Designing a nanobody against a HEAT repeat protein from Methanomicrobiales

A glutamate stands out on the helical face of this target, a HEAT repeat domain-containing protein from Methanomicrobiales. It is the lone acidic residue in a site made largely of hydrophobic side chains and arginines, and the starting nanobody reaches it with both its CDR2 and CDR3 loops. All structures and outcomes here come from computation, with no affinity measured.

The target, possibly one domain of the full protein: MSYMDIENLSMDELLKLLRHREIEIRWRAARALGSCGGDAVNPLIARLYDDDQNVRMLSIWSLGRIGDKRAIGPISRALHDPDTMIQIASEGALSRLRRS

The starting nanobody: EVQLVESGGGLVEAGGSLRLSCVASGLTVEDYAMAWFRQVPGQEREFVSHITPITGRIYYADSVKGRFTISRDNAKNAMYLQMNELKPDDTAVYYCAALEFDFFGINLDSPNNFWGQGTQVTVSS

Co-folded model of the target and the binder:
């Protein structure tokens, strides 16, 4: 039941779940944040600097889903992240943002 | 009205070379994963090569690595495939594609994907 209720959590609670130990919960939180609209943009941009690569990757992915062009600059900088998964996530998010 | 128009296919003797071109309209090639696939009748489409959006990372199928070179020209809104040391096994219809790309790579099932009509490449022995 609580597993199925993630989509109803507050934005602050969803942001905390991006580092959850279970991969399914992390992705469900990222999907829910991608549906939050413009209010999630600045909190997600802040998380592009998180030490946890999963938090950085999922924040990039969520920003691409939101489609708010404020994210283009910050994500363009993430193209230079040493982690290849962050680079790939950034390419995908920028592809979506530039086409929206 | 997105269009991808391939050209450059034809008949060539084994060991020869061909250059395929794909010119796009209605979309910007830099913003897609641009790819070449090929298909022999009765078989599934086979991945040949792609360039990722934006940074342009390049990937090749093992069967063509070292012989084929993909490139993208953003100013001309075009993609190319230089095919050298052609073999009879390279005979196929070659398709240009503009594909959605995300964290999981190319998404072949996306409704936002576009495909060209294909160009025939025939390599005689």
């Amino acid at each position: 039941m609580s597993y199925m209720d993630i989509e109803n959590l507050s934005m602050d609670e969803l942001l905390k779940l991006l580092r959850h130990r279970e991969i399914e919960i992390r992705w469900r939180a990222a999907r829910a944040l991608g549906s939050c609209g413009g209010d999630a943009v600045n909190p997600l941009i802040a998380r592009l600097y998180d030490d946890d690569q999963n938090v950085r990757m999922l924040s990039i992915w969520s920003l691409g889903r939101i489609g708010d062009k404020r994210a283009i600059g910050p994500i363009s900088r993430a193209l230079h992240d040493p982690d290849t998964m962050i680079q790939i996530a950034s390419e995908g998010a920028l592809s979506r943002l530039r086409r929206s | 009205e997105v269009q991808l128009v391939e050209s450059g296919g034809g008949l060539v003797e084994a060991g020869g070379s061909l250059r395929l071109s794909c010119v796009a309209s209605g979309l910007t090639v830099e913003d897609y994963a641009m790819a070449w696939f090929r298909q022999v009748p009765g078989q599934e489409r086979e991945f040949v090569s792609h360039i990722t959006p934006i940074t342009g990372r390049i990937y090749y199928a093992d069967s063509v690595k070292g012989r084929f070179t993909i490139s993208r020209d953003n100013a001309k809104n075009a993609m190319y495939l230089q095919m050298n040391e052609l073999k009879p096994d390279d005979t196929a219809v070659y398709y240009c594609a503009a594909l959605e790309f995300d964290f999981f790579g190319i998404n072949l099932d996306s409704p936002n994907n576009f495909w060209g009509q294909g160009t025939q490449v025939t390599v005689s022995s």

Numbering runs sequentially along each chain and follows no antibody scheme. That glutamate is target Glu91, met by binder Thr55, Arg57 and Phe101. Binder Glu30, Asp31 and Glu100 form salt bridges with the target's cluster of Arg96, Arg98 and Arg99, while binder Phe103 and Phe104 lie on a hydrophobic patch around target Trp27. Each candidate is built from and compared with the working design, meaning the best sequence so far.

Candidate 1 combines p.Arg57Tyr in CDR2 with p.Phe101Glu in CDR3. The arginine forms a salt bridge with target Glu91 and a hydrogen bond with Gln87, while the phenylalanine rests against target Ile88 and Glu91. The pair is predicted to impair binding severely, and no reliable complex emerges. Removing a positive charge near Glu91 while adding a negative one probably creates repulsion, though the two effects cannot be separated.

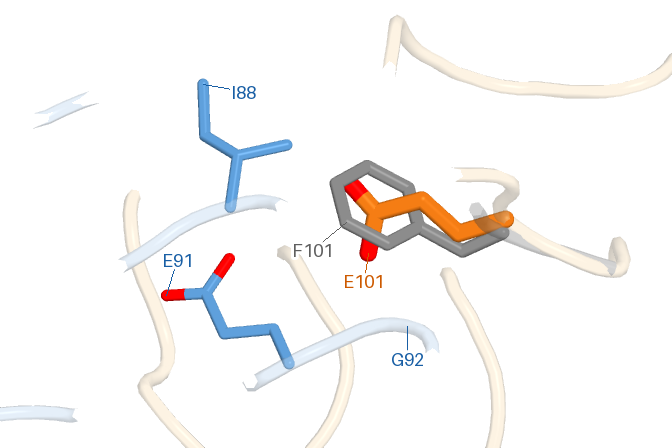
The p.Phe101Glu substitution overlaid on the earlier pose, with the old side chain gray, the new one orange and target Ile88, Glu91 and Gly92 blue. The close-ups each come from a single predicted structure, whose polar contacts are dashed; only those that persist from model to model count as bonds in the text.

Candidate 2 alters CDR2 with p.Ile54Arg and p.Arg57Ser. Binder Ile54 lies against target Leu94 and Arg98, and Arg57 engages target Gln87 and Glu91. Together they are predicted to impair binding greatly, leaving the nanobody's placement uncertain. A plausible reading is that positive charge leaves a welcoming spot beside Glu91 and appears at a hostile one beside Arg98.

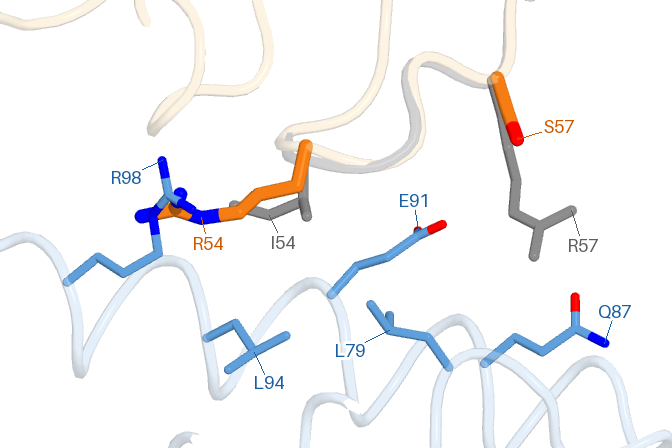
An overlay of p.Ile54Arg and p.Arg57Ser on the earlier pose, near target Gln87, Glu91, Leu94 and Arg98.

Candidate 3 carries p.Ala33Leu in CDR1 and p.Leu99Phe in CDR3. Neither original residue touches the target consistently. These substitutions are predicted to impair binding sharply, and there is no dependable structure to inspect. Both add bulk near the bases of the loops, so they may displace neighbours that do make contact.

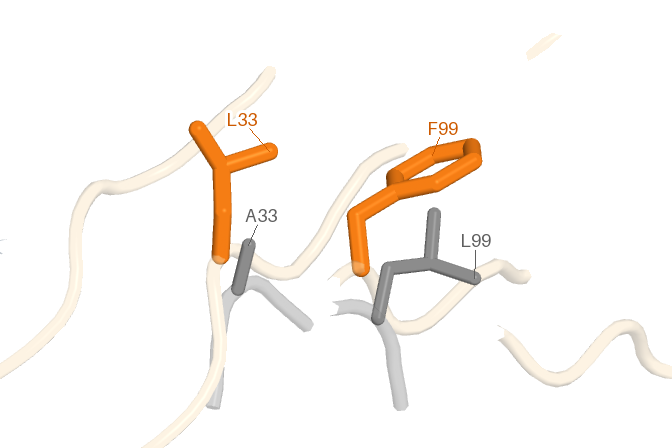
The binder substitutions p.Ala33Leu and p.Leu99Phe, with no target residue close enough to draw.

Candidate 4 makes a single CDR3 substitution, p.Phe103Leu. The phenyl ring sits among target Trp27, Met57, Met85 and Ala89. Leucine is predicted to improve binding, and this becomes the working design. It keeps the contacts with Trp27, Met57 and Ala89 and trades Met85 for target Trp61. A branched aliphatic side chain may settle into this hydrophobic patch more comfortably than a phenyl ring, although the traded contact need not be the cause.

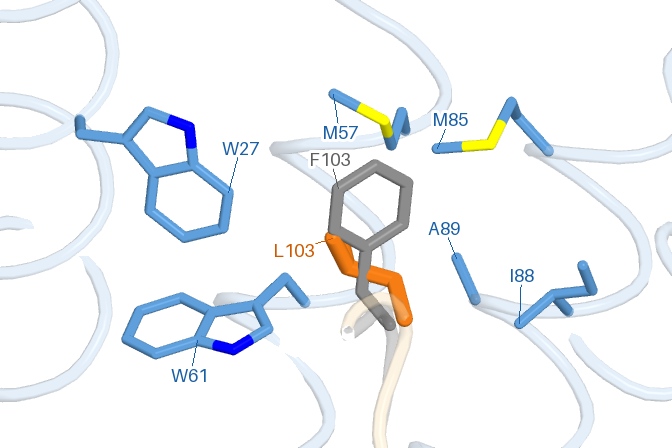
The p.Phe103Leu substitution among target Trp27, Met57, Trp61, Met85 and Ala89.

Candidate 5 pairs p.Tyr32Ile in CDR1 with p.Leu103Trp. The tyrosine leans on target Arg99, and the leucine touches target Trp27, Met57, Trp61 and Ala89. The combination is predicted to improve binding, so both substitutions are carried forward. Each new side chain keeps its predecessor's partners, but the surroundings shift. Binder Phe101 now reaches target Gly92, and binder Asp102 hydrogen bonds to target Trp61. Meanwhile, binder Arg57 loses its hydrogen bond to target Gln87, Glu100 its salt bridge to target Arg96, and Phe104 its contact with target Trp27. CDR3 may be better seated overall, but this comparison cannot credit either substitution alone.

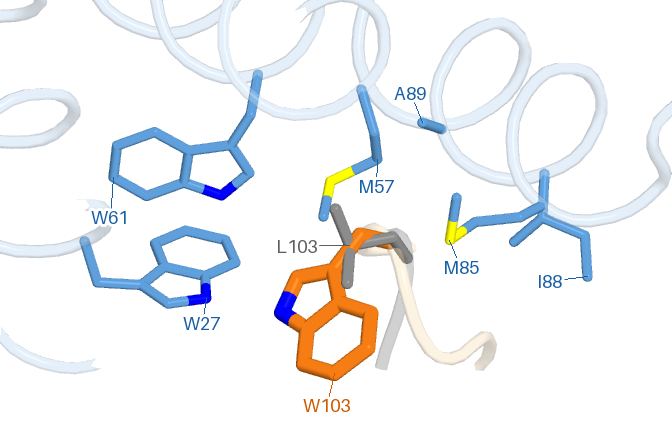
A view of p.Leu103Trp with target Trp27, Met57, Trp61 and Ala89.

Candidate 6 introduces p.Arg57Gln and, in CDR3, p.Gly105Asp. The arginine still pairs with target Glu91, while the glycine only grazes target Ile88. This candidate is predicted to impair binding heavily and yields no trustworthy arrangement of the two chains. Glutamine cannot replace the arginine's charge, and aspartate puts a carboxylate beside a hydrophobic residue. Either could be responsible.

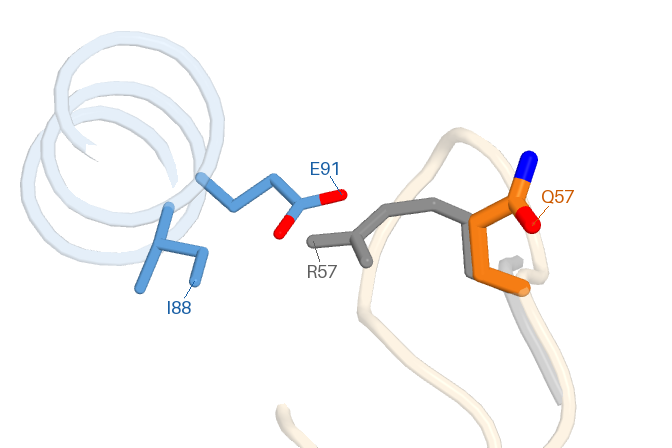
The p.Arg57Gln substitution superimposed on the earlier pose, beside target Ile88 and Glu91.

Candidate 7 joins p.Pro53Leu in CDR2 to p.Asp102Tyr in CDR3. The proline nestles against target Glu91 and Ser95, and the aspartate hydrogen bonds to target Trp61. The two are predicted to impair binding by a wide margin. With no credible complex, the reason is conjectural: CDR2 loses a backbone constraint, and both loops must accommodate larger side chains.

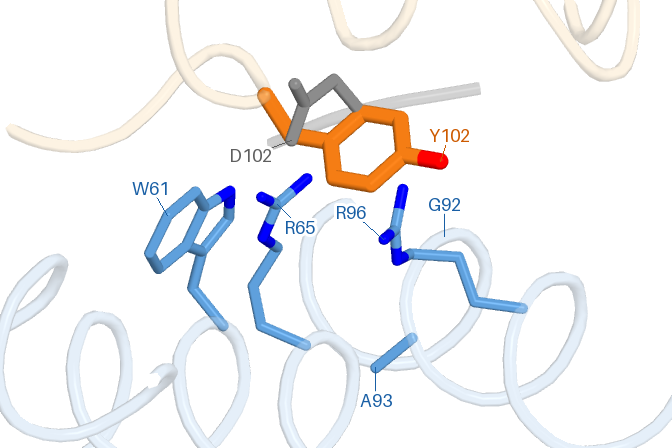
A close-up of p.Asp102Tyr with target Trp61, Arg65, Gly92, Ala93 and Arg96.

Candidate 8, p.Trp103Phe, restores the original residue at that position while keeping binder Ile32. The tryptophan covers target Trp27, Met57, Trp61 and Ala89. Reverting is predicted to impair binding, so tryptophan stays. Phenylalanine touches the same residues, but binder Phe101 leaves target Gly92 and binder Asp102 loses its bond to target Trp61. Binder Arg57 regains its bond to target Gln87, and Phe104 returns to target Trp27. This isolates an advantage of tryptophan over phenylalanine, perhaps arising from how each ring seats the surrounding loop.

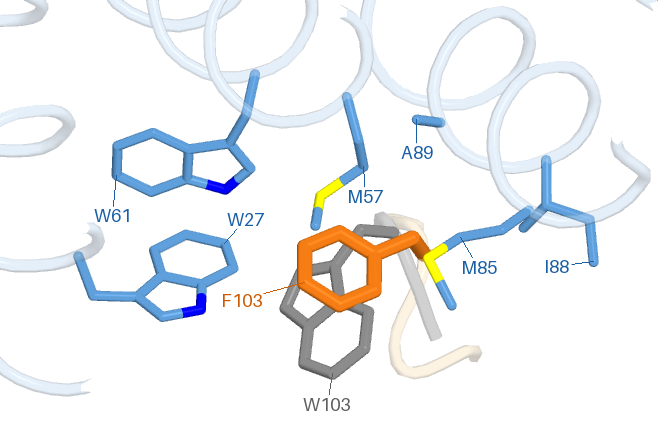
The p.Trp103Phe substitution against target Trp27, Met57, Trp61 and Ala89.

Candidate 9 puts p.Pro53Asn and p.Thr55His into CDR2. The proline contacts target Glu91 and Ser95, while the threonine touches target Leu79 and hydrogen bonds to Glu91. This pairing is predicted to impair binding drastically, and the bound geometry is left unresolved. Threonine offers a hydroxyl and a methyl group in very little space, which histidine may be unable to mimic, but losing the rigid proline could matter just as much.

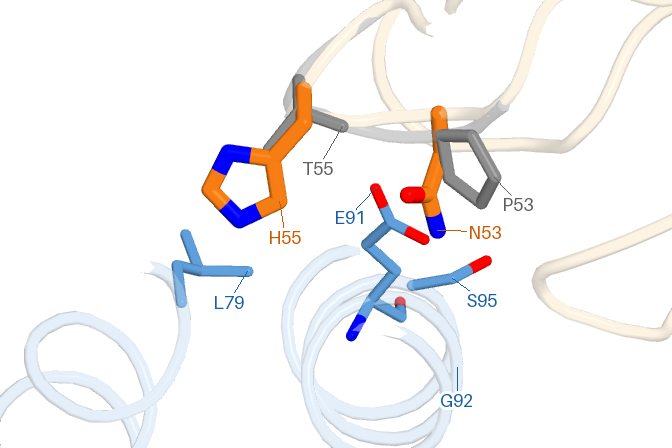
Both p.Pro53Asn and p.Thr55His laid over the earlier pose, with target Leu79, Glu91, Gly92 and Ser95.

Candidate 10 has only p.Gly105Asn, at the binder glycine that brushes target Ile88. That one substitution is predicted to impair binding severely, with no convincing placement on the target. A residue with so little contact can still matter: glycine may permit a backbone turn that other residues resist, or occupy a spot with no room for a side chain.

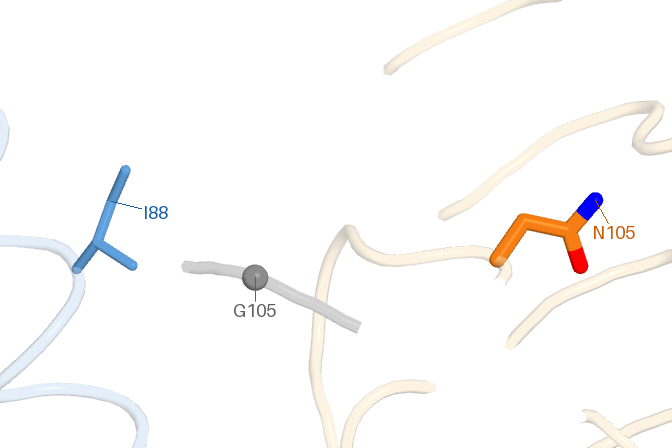
The p.Gly105Asn substitution mapped onto the earlier pose, next to target Ile88.

Candidate 11 is p.Asp102Pro, replacing the CDR3 residue that hydrogen bonds to target Trp61. Proline here is predicted to impair binding greatly, and its contacts cannot be assigned reliably. It removes both the carboxylate and the backbone amide hydrogen and restricts the chain's angles, so a distorted loop may matter more than the single bond.

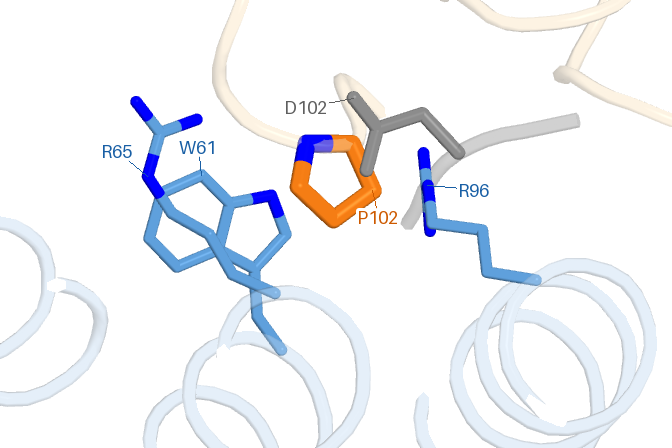
A view of p.Asp102Pro near target Trp61, Arg65 and Arg96.

Candidate 12 adds a hydroxyl through p.Phe101Tyr. The existing ring lies across target Ile88, Glu91 and Gly92. Predicted binding is essentially unchanged, and the working design keeps phenylalanine. Tyrosine preserves those contacts and adds a backbone hydrogen bond with target Arg96, while binder Trp103 loses touch with target Met57. The shared aromatic ring probably does the important work.

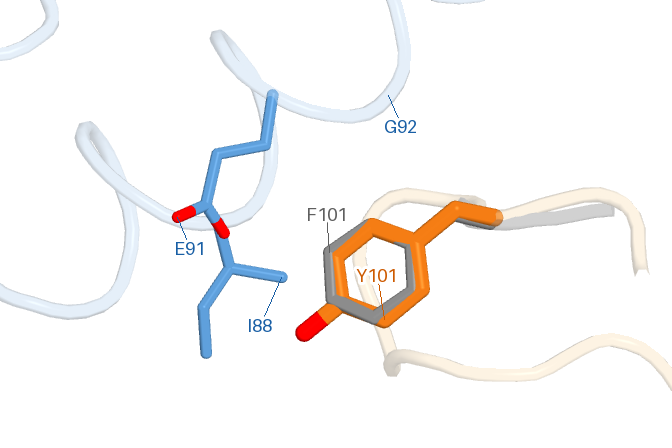
The p.Phe101Tyr substitution beside target Ile88, Glu91 and Gly92.

Candidate 13 brings in p.Gly105Lys where the glycine makes glancing contact with target Ile88. Lysine is predicted to impair binding sharply, and no dependable complex results. Acidic, neutral and basic replacements have now all fared badly here, the acidic one alongside another substitution. That points to space or backbone shape as a likelier constraint than charge.

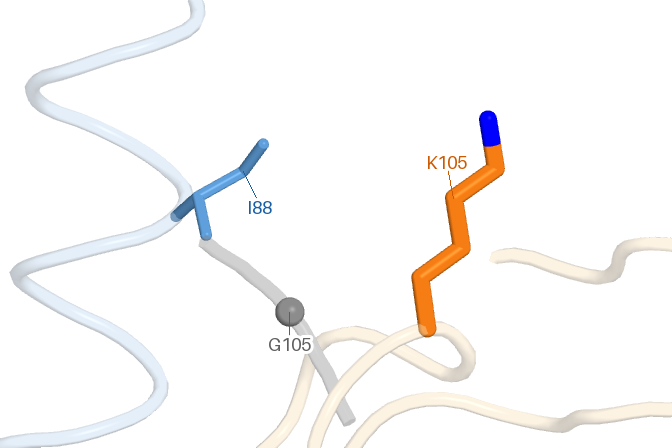
An overlay of p.Gly105Lys on the earlier pose, with target Ile88.

Candidate 14 returns an aromatic ring to CDR1 with p.Ile32Phe. The isoleucine rests on target Arg99. The swap is predicted to impair binding, so isoleucine remains. Phenylalanine also touches Arg99 and nothing else is gained or lost, so the contacts leave the difference unexplained.

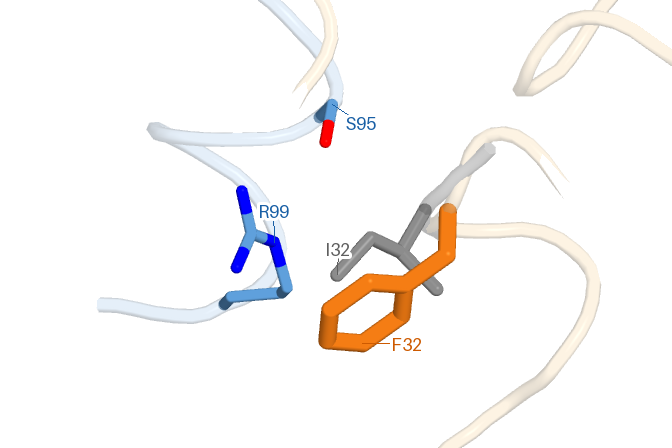
A close-up of p.Ile32Phe with target Ser95 and Arg99.

Candidate 15 combines p.Thr52Ile in CDR2 with p.Phe101Ile. In the working design, the threonine hydrogen bonds to target Glu91, and the phenylalanine spans target Ile88, Glu91 and Gly92. Jointly they are predicted to impair binding heavily, without a well-defined bound position. Isoleucine supplies neither a hydroxyl nor a flat ring, so both losses around Glu91 could contribute.

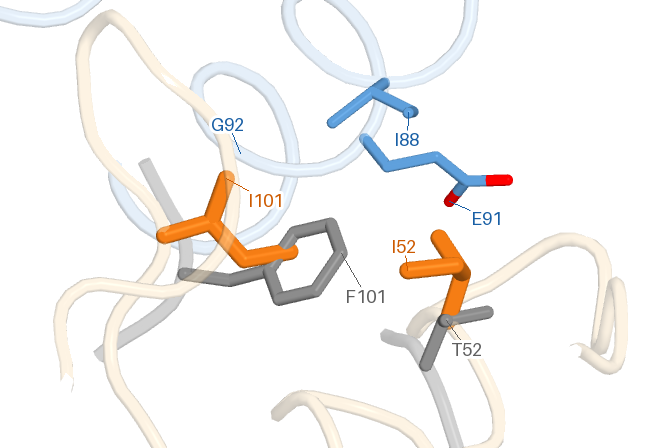
The p.Phe101Ile and p.Thr52Ile substitutions with target Ile88, Glu91 and Gly92.

Candidate 16 carries p.Phe101Ile alone, replacing the ring over target Ile88, Glu91 and Gly92 while retaining binder Thr52. Even by itself, it is predicted to impair binding severely. This time the modelled complex is interpretable, and isoleucine reaches only Gly92. Since tyrosine is tolerated, the likely requirement is a broad aromatic face that can stretch along the helix, where the target's glycine leaves room for it.

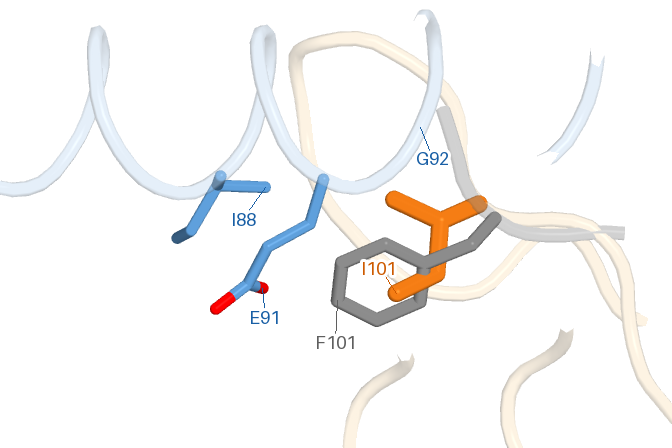
The p.Phe101Ile substitution next to target Ile88, Glu91 and Gly92.

Candidate 17 contains p.Asp31Glu in CDR1 and p.Pro53Glu. The aspartate forms a salt bridge with target Arg98 and backbone hydrogen bonds with target Ser95 and Arg99, while the proline touches target Glu91 and Ser95. These changes are predicted to impair binding drastically, and the interface cannot be modelled with confidence. Binder Glu53 would probably repel target Glu91 and loosen CDR2, though the longer acid at position 31 may also fit poorly.

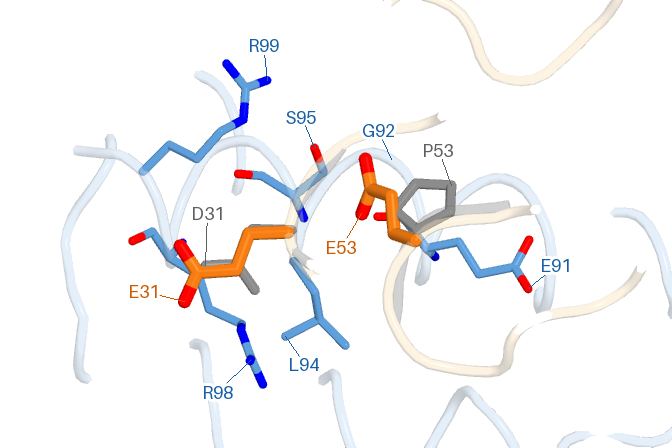
Both p.Asp31Glu and p.Pro53Glu placed on the earlier pose, near target Glu91, Ser95, Arg98 and Arg99.

Candidate 18 shrinks a CDR3 side chain with p.Trp103Val. The tryptophan contacts target Trp27, Met57, Trp61 and Ala89. Binding is predicted to stay about level, and the substitution is not adopted. Valine exchanges Trp61 for target Met85 and keeps the rest. Binder Phe101 loses target Glu91 and Gly92, and binder Asp102 loses its bond to Trp61. In return, binder Arg57 bonds to target Gln87 and lies against Glu91, and binder Phe104 regains Trp27. These shifts may offset each other, which suggests that neither bulk at position 103 nor contact with Trp61 is essential.

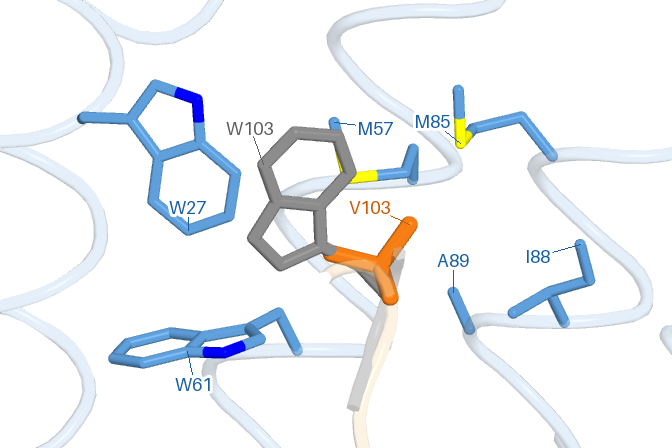
The p.Trp103Val substitution among target Trp27, Met57, Trp61, Met85 and Ala89.

The best design overall is candidate 5. It differs from the start by p.Tyr32Ile and p.Phe103Trp, the latter reached by way of leucine, and together these are predicted to improve binding greatly over the starting nanobody.

Its sequence: EVQLVESGGGLVEAGGSLRLSCVASGLTVEDIAMAWFRQVPGQEREFVSHITPITGRIYYADSVKGRFTISRDNAKNAMYLQMNELKPDDTAVYYCAALEFDWFGINLDSPNNFWGQGTQVTVSS

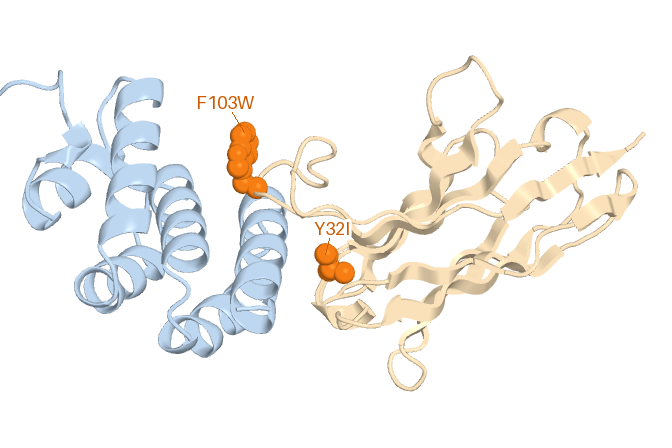
The whole final complex, with the target pale blue, the binder pale orange and the side chains that differ from the start as orange spheres.

For this target, the predictions favor a CDR3 that covers the hydrophobic surface. Binder position 101 does best with an aromatic ring, phenylalanine or tyrosine, over target Ile88, Glu91 and Gly92. Position 103 suits a hydrophobic side chain against target Trp27, Met57 and Ala89, with no simple rule of size: tryptophan and leucine each outdo phenylalanine, and valine roughly matches tryptophan.

On the polar side, the favored design surrounds target Glu91 with the hydroxyls of binder Thr52 and Thr55 and the charge of Arg57, with Pro53 and Ile54 fitting against the helix. Those CDR2 residues change only in paired substitutions, so their individual importance is inferred. Binder Glu30, Asp31 and Glu100 complement target Arg98 and Arg99, and isoleucine is preferred to phenylalanine at binder position 32.

The predictions argue for keeping binder Gly105 and avoiding isoleucine at 101 or proline at 102. More tentatively, they discourage new acids beside target Glu91, positive charge beside target Arg98, and extra bulk at binder positions 33 and 99 together.